# Antibody replacements against a head-tail adaptor

Target, a head-tail adaptor: MARDIARYLRIQESRPTGGTMDWRTLPNCEKVPVWQAGTAQRADEDQSQPTTLHIFHIPHIPNLARGHRVLYLGQSFQVAEVSSTSQLLGLELRCKAEI

Starting antibody Fv, heavy and light chains: VH: QVQLVQSGAEVQKPGASVKVSCKASGYTFDVNGMNWVRQATGQGLEWMGWMIPVMNTTGYAQKFQGRVTLTRNTSISTAYMELTSLRSEDTAVYYCATGADFSPRSFYYFAYWGQGTLVTVSS VL: DIQLTQSPSSLSASVGDSVTITCRASQGINNLLAWYQQRPGKVPEVLIYAASSLASGVPSRFSGSGSGTDFTLTISSLQPEDVATYYCQKPYYNSITFGQGTRLEIK

This is the structural model for those sequences.
């Protein structure tokens, strides 16, 4: 049996104000439960070095998109891709770590 | 052991509102969807909506949009269903139900059911 | 929205018979279909999920099959305690729906 302790992430969007990055948490995304988290390797479209993707499986949330920020266990990530898992039962977020 | 215990039967007049509670135990309440299903006497099952407690998010059946509100109090592991503008055809047994297993497979199907709450709407 | 139509609406069979109940979806739903049993005076109980996976504690005489639009629940060697109404359900997050039900009686 996997661990019973739930882990959570927060999802934010950038707000275009004043010329600097201003992040706000999306509606009802303060504490998103994570079904599964992992990593994968992917070649970039530019055929440069492989990129490590951080994969989060979460319940379905409308309006998630590339460019949103994920905060998880003290680290921040940028969403690179959002795809449905199992026919609209949930989402897979493929993310790149922020420096 | 998973257990869902609902509030007692209600009698209401047309036009009134009713609020049914569902107290959960034996699983992690916050992360599991809680669903509400009703059944009029001699009729089939009718899904009303779901709620994810930790996110405070809801999804409602189109038929009930605007009349049903799902809420929760996570500190006491209790979900609530409120139905407004009651009509005689709202007379039914109302169930809370959950998968009680935090996974995509079980999140939206109902392994565990409350005992049901009869709501009677009559003038 | 996707409608689920069960067939037949009711049936009567003898102990020991094999019975089949069908559920047809108005659009393809892959294998995302569950079956529930509701005995008289009881709350519903899940039998089958993902079209064919038996839920914990459910007797092996129950089986499910199908994908896409056509799904079947089969009860082999019918027992007296199988008197119930049976419902199919699609568990899509944005549109959970039950079929209208099939009443099973023992003659």
């Amino acid at each position: 049996m996997a661990r019973d302790i739930a882990r959570y992430l927060r999802i934010q969007e950038s707000r275009p104000t004043g010329g600097t990055m201003d992040w706000r948490t999306l509606p009802n995304c303060e504490k998103v439960p994570v079904w599964q988290a992992g990593t994968a390797q992917r070649a970039d479209e530019d055929q440069s070095q492989p990129t490590t993707l951080h994969i989060f499986h979460i319940p379905h949330i409308p309006n998630l998109a590339r460019g949103h920020r994920v905060l998880y266990l003290g680290q921040s990530f940028q969403v690179a891709e959002v795809s449905s898992t199992s026919q609209l039962l949930g989402l897979e977020l493929r993310c790149k770590a922020e420096i | 052991q998973v257990q869902l215990v609902q509030s007692g039967a209600e009698v209401q007049k047309p036009g009134a509102s009713v609020k049914v509670s569902c107290k959960a135990s034996g699983y992690t309440f916050d992360v599991n969807g809680m669903n509400w299903v009703r059944q009029a006497t001699g009729q089939g099952l009718e899904w009303m909506g779901w709620m994810i407690p930790v996110m405070n998010t809801t999804g409602y059946a189109q038929k009930f949009q605007g009349r049903v509100t799902l809420t929760r109090n996570t500190s006491i592991s209790t979900a609530y269903m409120e139905l407004t503008s009651l009509r005689s055809e709202d007379t039914a047994v109302y169930y809370c139900a959950t998968g009680a297993d935090f996974s995509p497979r079980s999140f939206y199907y109902f392994a565990y059911w409350g005992q049901g709450t009869l709501v009677t709407v009559s003038s | 929205d996707i409608q689920l139509t069960q067939s037949p609406s009711s049936l009567s069979a003898s102990v020991g018979d094999s019975v089949t109940i069908t559920c047809r979806a108005s659009q393809g739903i892959n294998n995302l279909l569950a079956w529930y049993q509701q005995r008289p005076g009881k709350v519903p109980e899940v039998l089958i999920y993902a079209a064919s996976s038996l839920a914990s504690g459910v007797p092996s005489r129950f089986s499910g099959s199908g994908s896409g639009t056509d799904f079947t629940l089969t009860i082999s060697s019918l027992q007296p305690e199988d008197v119930a109404t049976y419902y199919c359900q699609k568990p899509y997050y944005n549109s959970i729906t039950f079929g209208q039900g099939t009443r099973l009686e023992i003659k």

The site is mostly loops, with target W35 and H57 on strands. Initially, heavy F102, P104 and F107 gather around target W35, heavy M55 rests against target V32, P33 and I61, and heavy Y108 and light L32 meet target L89. Numbering runs sequentially along each chain, without an antibody scheme.

All structures and outcomes here are a model's predictions, unverified by measurement.

## Round 1: heavy M55→A + light I29→A

Is heavy M55→A + light I29→A an upgrade?

Prediction: No, a large downgrade.

The model cannot place this variant confidently. Alanine is probably too short to reach across target V32, P33 and I61 as methionine does. Light I29 has no steady target contact, but may support its own loop. The starting antibody remains the working design.

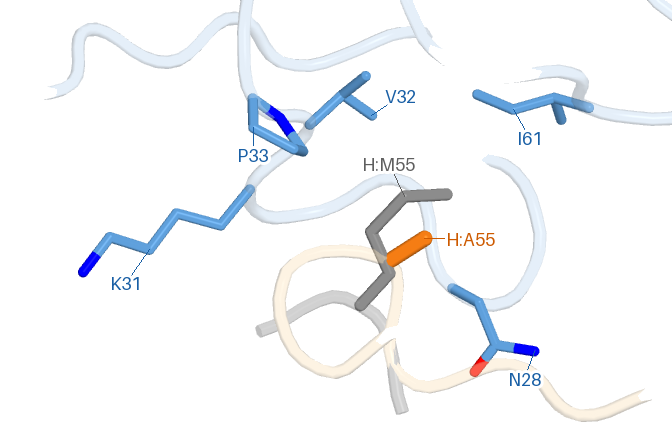
Heavy M55→A on the earlier pose near target V32, P33 and I61, with the old side chain gray, the new orange and the target blue. Dashes in these pictures mark polar contacts in a single prediction; a bond that most other predictions lack is treated as absent in the text.

## Round 2: heavy T57→M + heavy Y108→F

Quick sanity check on heavy T57→M + heavy Y108→F: gain, loss, or wash?

Prediction: Wash.

Heavy 57 trades target N28 for I61, a natural hydrophobic partner for methionine. Heavy 108, stripped of its hydroxyl, now only grazes target L89. The effects may cancel, or both may be small. Neither replacement is kept.

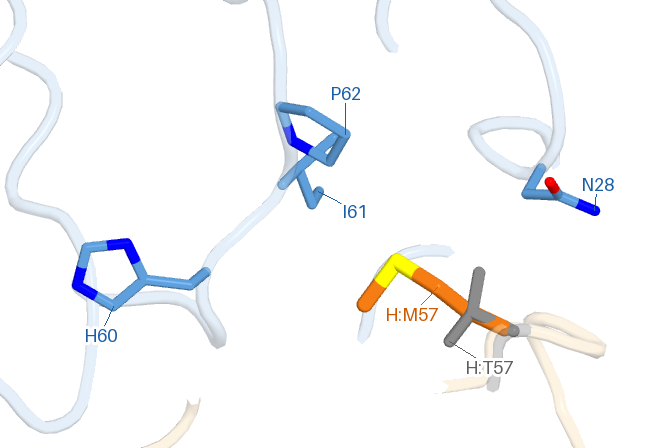
Heavy T57→M beside target N28 and I61.

## Round 3: heavy F107→L + light L32→F

Does binding rise after heavy F107→L + light L32→F?

Prediction: No, it falls.

Heavy 107 still touches target W35, but leucine offers tryptophan no aromatic ring. Light 32 leaves hydrophobic target L89 for polar Q87. Either could be costly, and both are dropped.

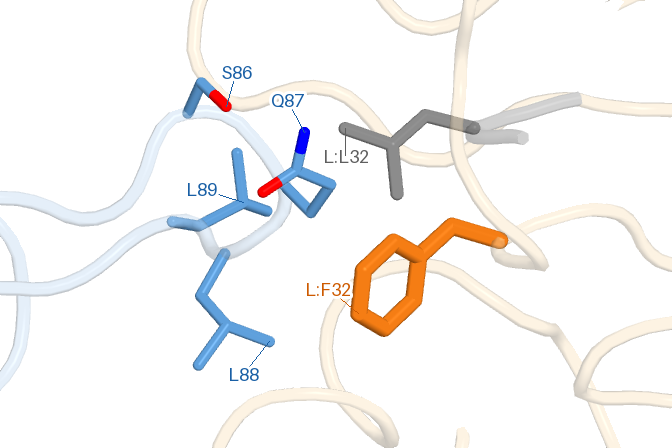
Light L32→F near target Q87 and L89.

## Round 4: heavy F107→L + heavy Y108→F

Is heavy F107→L + heavy Y108→F an upgrade?

Prediction: No, a downgrade.

Heavy 107 keeps target W35, and heavy 108 adds W35 to L89. Heavy F102 exchanges target V34 for D4, while heavy P104 gains target Q36. Leucine at heavy 107 recurs in this loss and the last, making it the likelier cause. The working design stands.

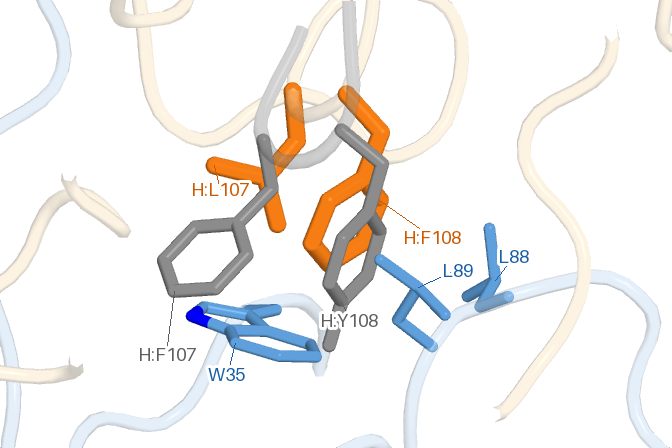
Heavy F107→L + Y108→F by target W35 and L89, with the old binder laid onto the new pose.

## Round 5: heavy D30→E + heavy F107→Y

Quick check on heavy D30→E + heavy F107→Y: gain, loss, or wash?

Prediction: Gain.

At heavy 30, aspartate only brushes target Y8, whereas the longer glutamate hydrogen-bonds to it. Tyrosine at heavy 107 keeps a ring against target W35 and extends to P59. Either could help, and both enter the working design.

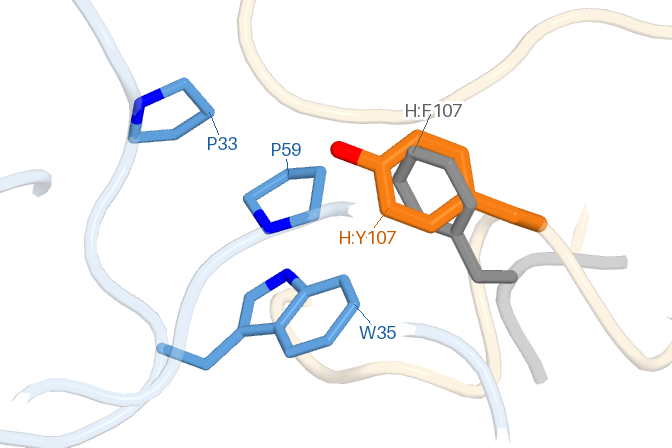
Heavy F107→Y beside target W35 and P59.

## Round 6: heavy M55→F + light Y93→F

Does binding rise after heavy M55→F + light Y93→F?

Prediction: No, it falls steeply.

No reliable placement emerges. A rigid ring may not fit where flexible methionine lies among target V32, P33 and I61. Light 93, previously against target H60, also loses its hydroxyl, so the cause is uncertain. Both are discarded.

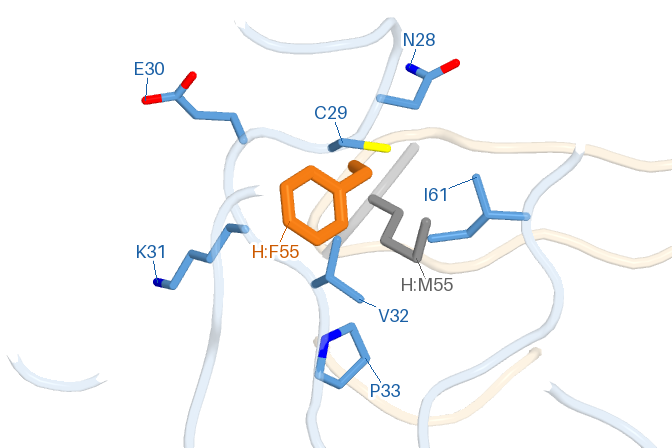
Heavy M55→F on the earlier pose near target V32, P33 and I61.

## Round 7: heavy V31→M + heavy P104→L

Is heavy V31→M + heavy P104→L an upgrade?

Prediction: No, a downgrade.

Heavy 31 adds target A6 to Y8 and P33, but heavy V54 loses target Y8. Heavy 104 still meets target W35. These contacts explain little, though removing proline may loosen CDR-H3. Neither replacement stays.

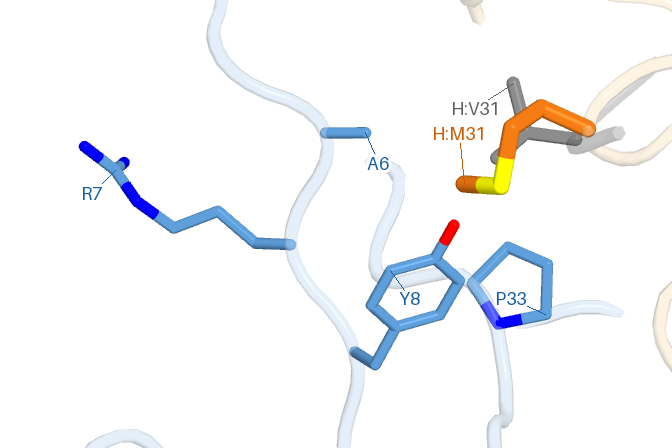
Heavy V31→M beside target A6, Y8 and P33.

## Round 8: heavy V31→Q + heavy T57→M + light Y93→Q

Quick check on heavy V31→Q + heavy T57→M + light Y93→Q: gain, loss, or wash?

Prediction: Gain.

Heavy 31 moves from target Y8 and P33 to A6, and light 93 loses steady contact with target H60. Methionine at heavy 57 keeps target N28 and adds I61.

Elsewhere, heavy N56 forms a backbone hydrogen bond to target N28, heavy Y108 reaches target W35, and light P91 meets target L89. The benefit may come from this wider settling, which no single replacement can claim. All three join the working design.

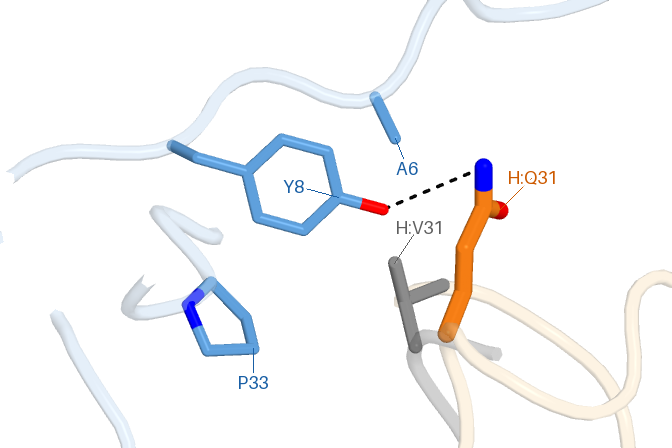
Heavy V31→Q near target A6, Y8 and P33.

## Round 9: heavy M57→Y + heavy D101→G

Does binding rise after heavy M57→Y + heavy D101→G?

Prediction: Yes, it rises.

Heavy 57 keeps target N28 and swaps I61 for P62, and aromatic rings often sit well against proline. Heavy 101 makes no steady contact before or after, but its neighbour F102 gains target Y8, perhaps because glycine lets the loop adjust. Both are carried forward.

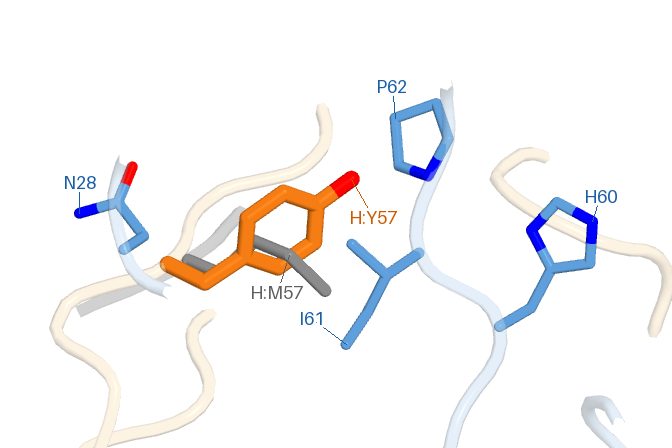
Heavy M57→Y beside target N28, I61 and P62.

## Round 10: heavy M55→V + heavy Y107→F

Is heavy M55→V + heavy Y107→F an upgrade?

Prediction: No, a large downgrade.

Short, branched valine retains target V32 but loses P33 and I61, and the backbone hydrogen bonds from heavy 55 and 56 to target N28 vanish. Heavy 107 keeps target W35 but loses P59. Heavy Y108 loses target G90 and its bond to the target H60 backbone. A new hydrogen bond from heavy Q31 to target Y8 apparently cannot compensate. The working design stands.

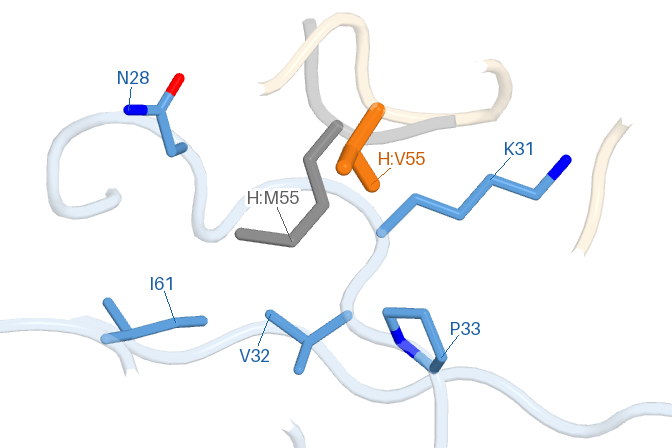
Heavy M55→V near target N28, V32, P33 and I61.

## Round 11: heavy F102→V + heavy Y108→W

Quick check on heavy F102→V + heavy Y108→W: gain, loss, or wash?

Prediction: A large loss.

Heavy F102 spans target A6, Y8, P33, V34 and W35, whereas valine touches only D4. Tryptophan at heavy 108 stays against target L89 and hydrogen-bonds to its backbone, but gives up W35, G90 and the H60 bond. The antibody shifts, suggesting that the original rings help seat it. Both replacements are dropped.

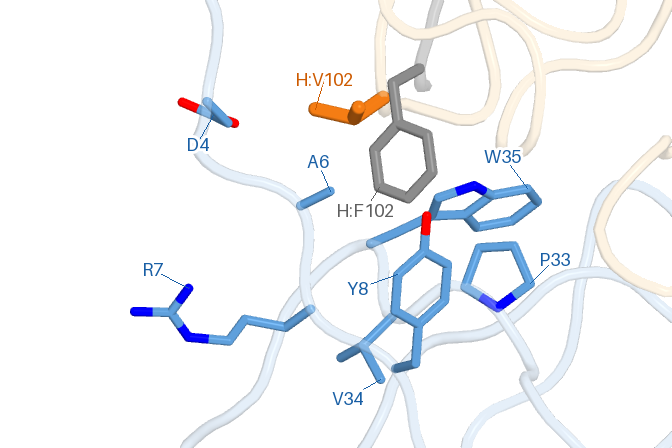
Heavy F102→V near target D4, Y8, P33 and W35.

## Round 12: heavy Y57→F + heavy P104→V + heavy Y107→M

Does binding rise after heavy Y57→F + heavy P104→V + heavy Y107→M?

Prediction: No, it falls sharply.

The placement becomes uncertain, so new contacts cannot be read. The replacements remove a hydroxyl near target N28 and P62, a rigid proline against target W35, H57 and L89, and a ring against target W35 and P59. Any could matter, and none is kept.

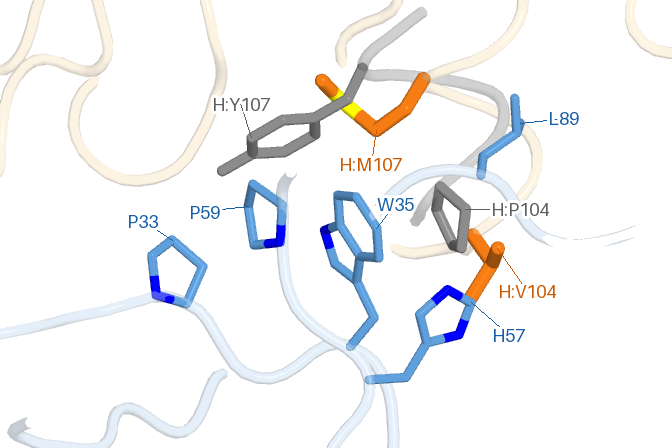
Heavy P104→V + Y107→M on the earlier pose near target W35, H57 and P59.

## Round 13: heavy Y57→K + heavy Y108→Q

Is heavy Y57→K + heavy Y108→Q an upgrade?

Prediction: No, a major downgrade.

Lysine only skims target N28 and P62, and glutamine holds none of heavy Y108's contacts. The antibody moves, and heavy F102 loses target Y8 and P33, although heavy E30 bonds to Y8. Flexible polar side chains seem poor substitutes for these broad rings. The working design is unchanged.

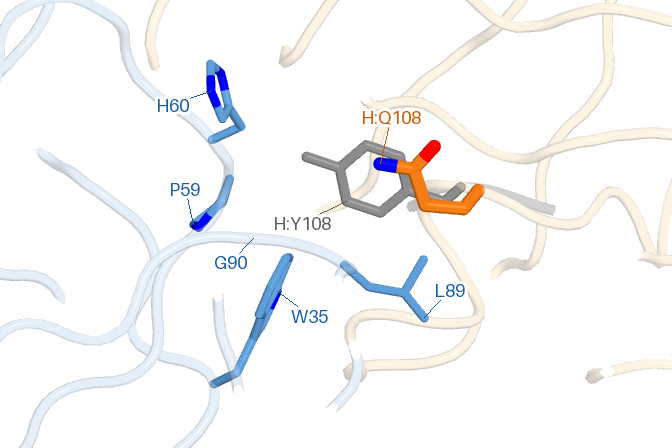
Heavy Y108→Q near target W35, H60, L89 and G90.

## Round 14: heavy Y57→N + heavy Y108→D

Quick check on heavy Y57→N + heavy Y108→D: gain, loss, or wash?

Prediction: A large loss.

Asparagine loses target P62 and scarcely reaches N28. Aspartate, a charged group ill suited to target W35 and L89, meets Q87 instead. The antibody shifts and loses its backbone bonds to target N28, again suggesting that at least one tyrosine matters greatly. Both tyrosines stay.

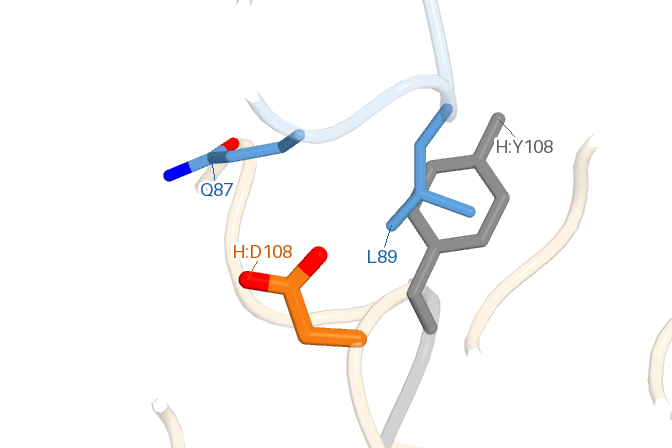
Heavy Y108→D near target Q87 and L89, with the old binder laid onto the new pose.

## Round 15: heavy F102→L + heavy Y107→Q

Does binding rise after heavy F102→L + heavy Y107→Q?

Prediction: No, it falls steeply.

Leucine keeps none of heavy F102's contacts, suggesting that hydrophobicity alone is insufficient there. Glutamine retains target W35 but loses P59. As the antibody shifts, heavy 55 to 57 release target N28. New hydrogen bonds from heavy E30 to target Y8 and heavy Q31 to the target R7 backbone seem too little in return. Neither replacement is kept.

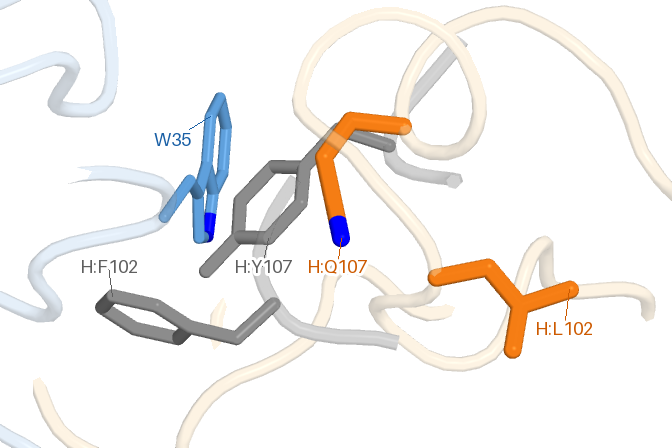
Heavy F102→L + Y107→Q by target W35, with the old binder laid onto the new pose.

## What this target wants

The best design comes from round 9 and carries heavy D30→E + V31→Q + T57→Y + D101→G + F107→Y, with light Y93→Q. It is predicted to bind far better than the start, with a confidently modelled interface.

Final sequence: VH: QVQLVQSGAEVQKPGASVKVSCKASGYTFEQNGMNWVRQATGQGLEWMGWMIPVMNYTGYAQKFQGRVTLTRNTSISTAYMELTSLRSEDTAVYYCATGAGFSPRSYYYFAYWGQGTLVTVSS VL: DIQLTQSPSSLSASVGDSVTITCRASQGINNLLAWYQQRPGKVPEVLIYAASSLASGVPSRFSGSGSGTDFTLTISSLQPEDVATYYCQKPYQNSITFGQGTRLEIK

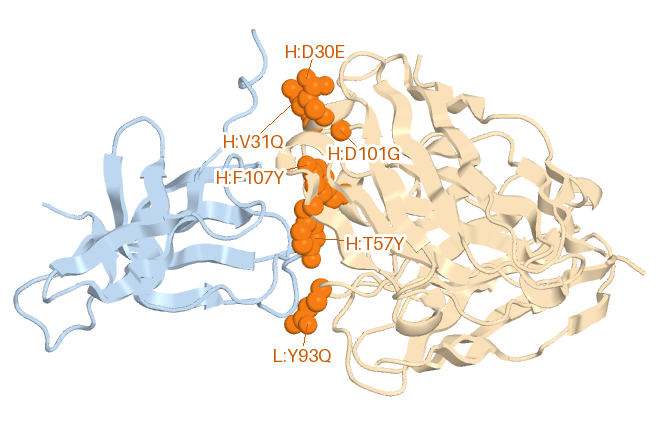
The final complex, with the target pale blue, the binder pale orange and side chains that differ from the start as orange spheres.

The predictions favor an aromatic cluster around target W35: heavy F102 spreading toward target Y8 and P33, heavy Y107 reaching target P59, and heavy Y108 covering target L89 while bonding to the H60 backbone. Proline at heavy 104 completes the cluster, and light L32 and P91 add hydrophobic cover for target L89.

In CDR-H2, they favor long, flexible methionine at heavy 55 across target V32, P33 and I61, tyrosine at heavy 57 against target N28 and P62, and backbone hydrogen bonds to N28. Polar side chains are tolerated at heavy 30 and 31 and light 93.

Because replacements come in groups, each preference is an inference. The predictions argue against shortening or stiffening heavy M55, removing the rings at heavy 102 or 107, replacing heavy P104, or exchanging the tyrosines at heavy 57 and 108 for non-aromatic polar or charged residues.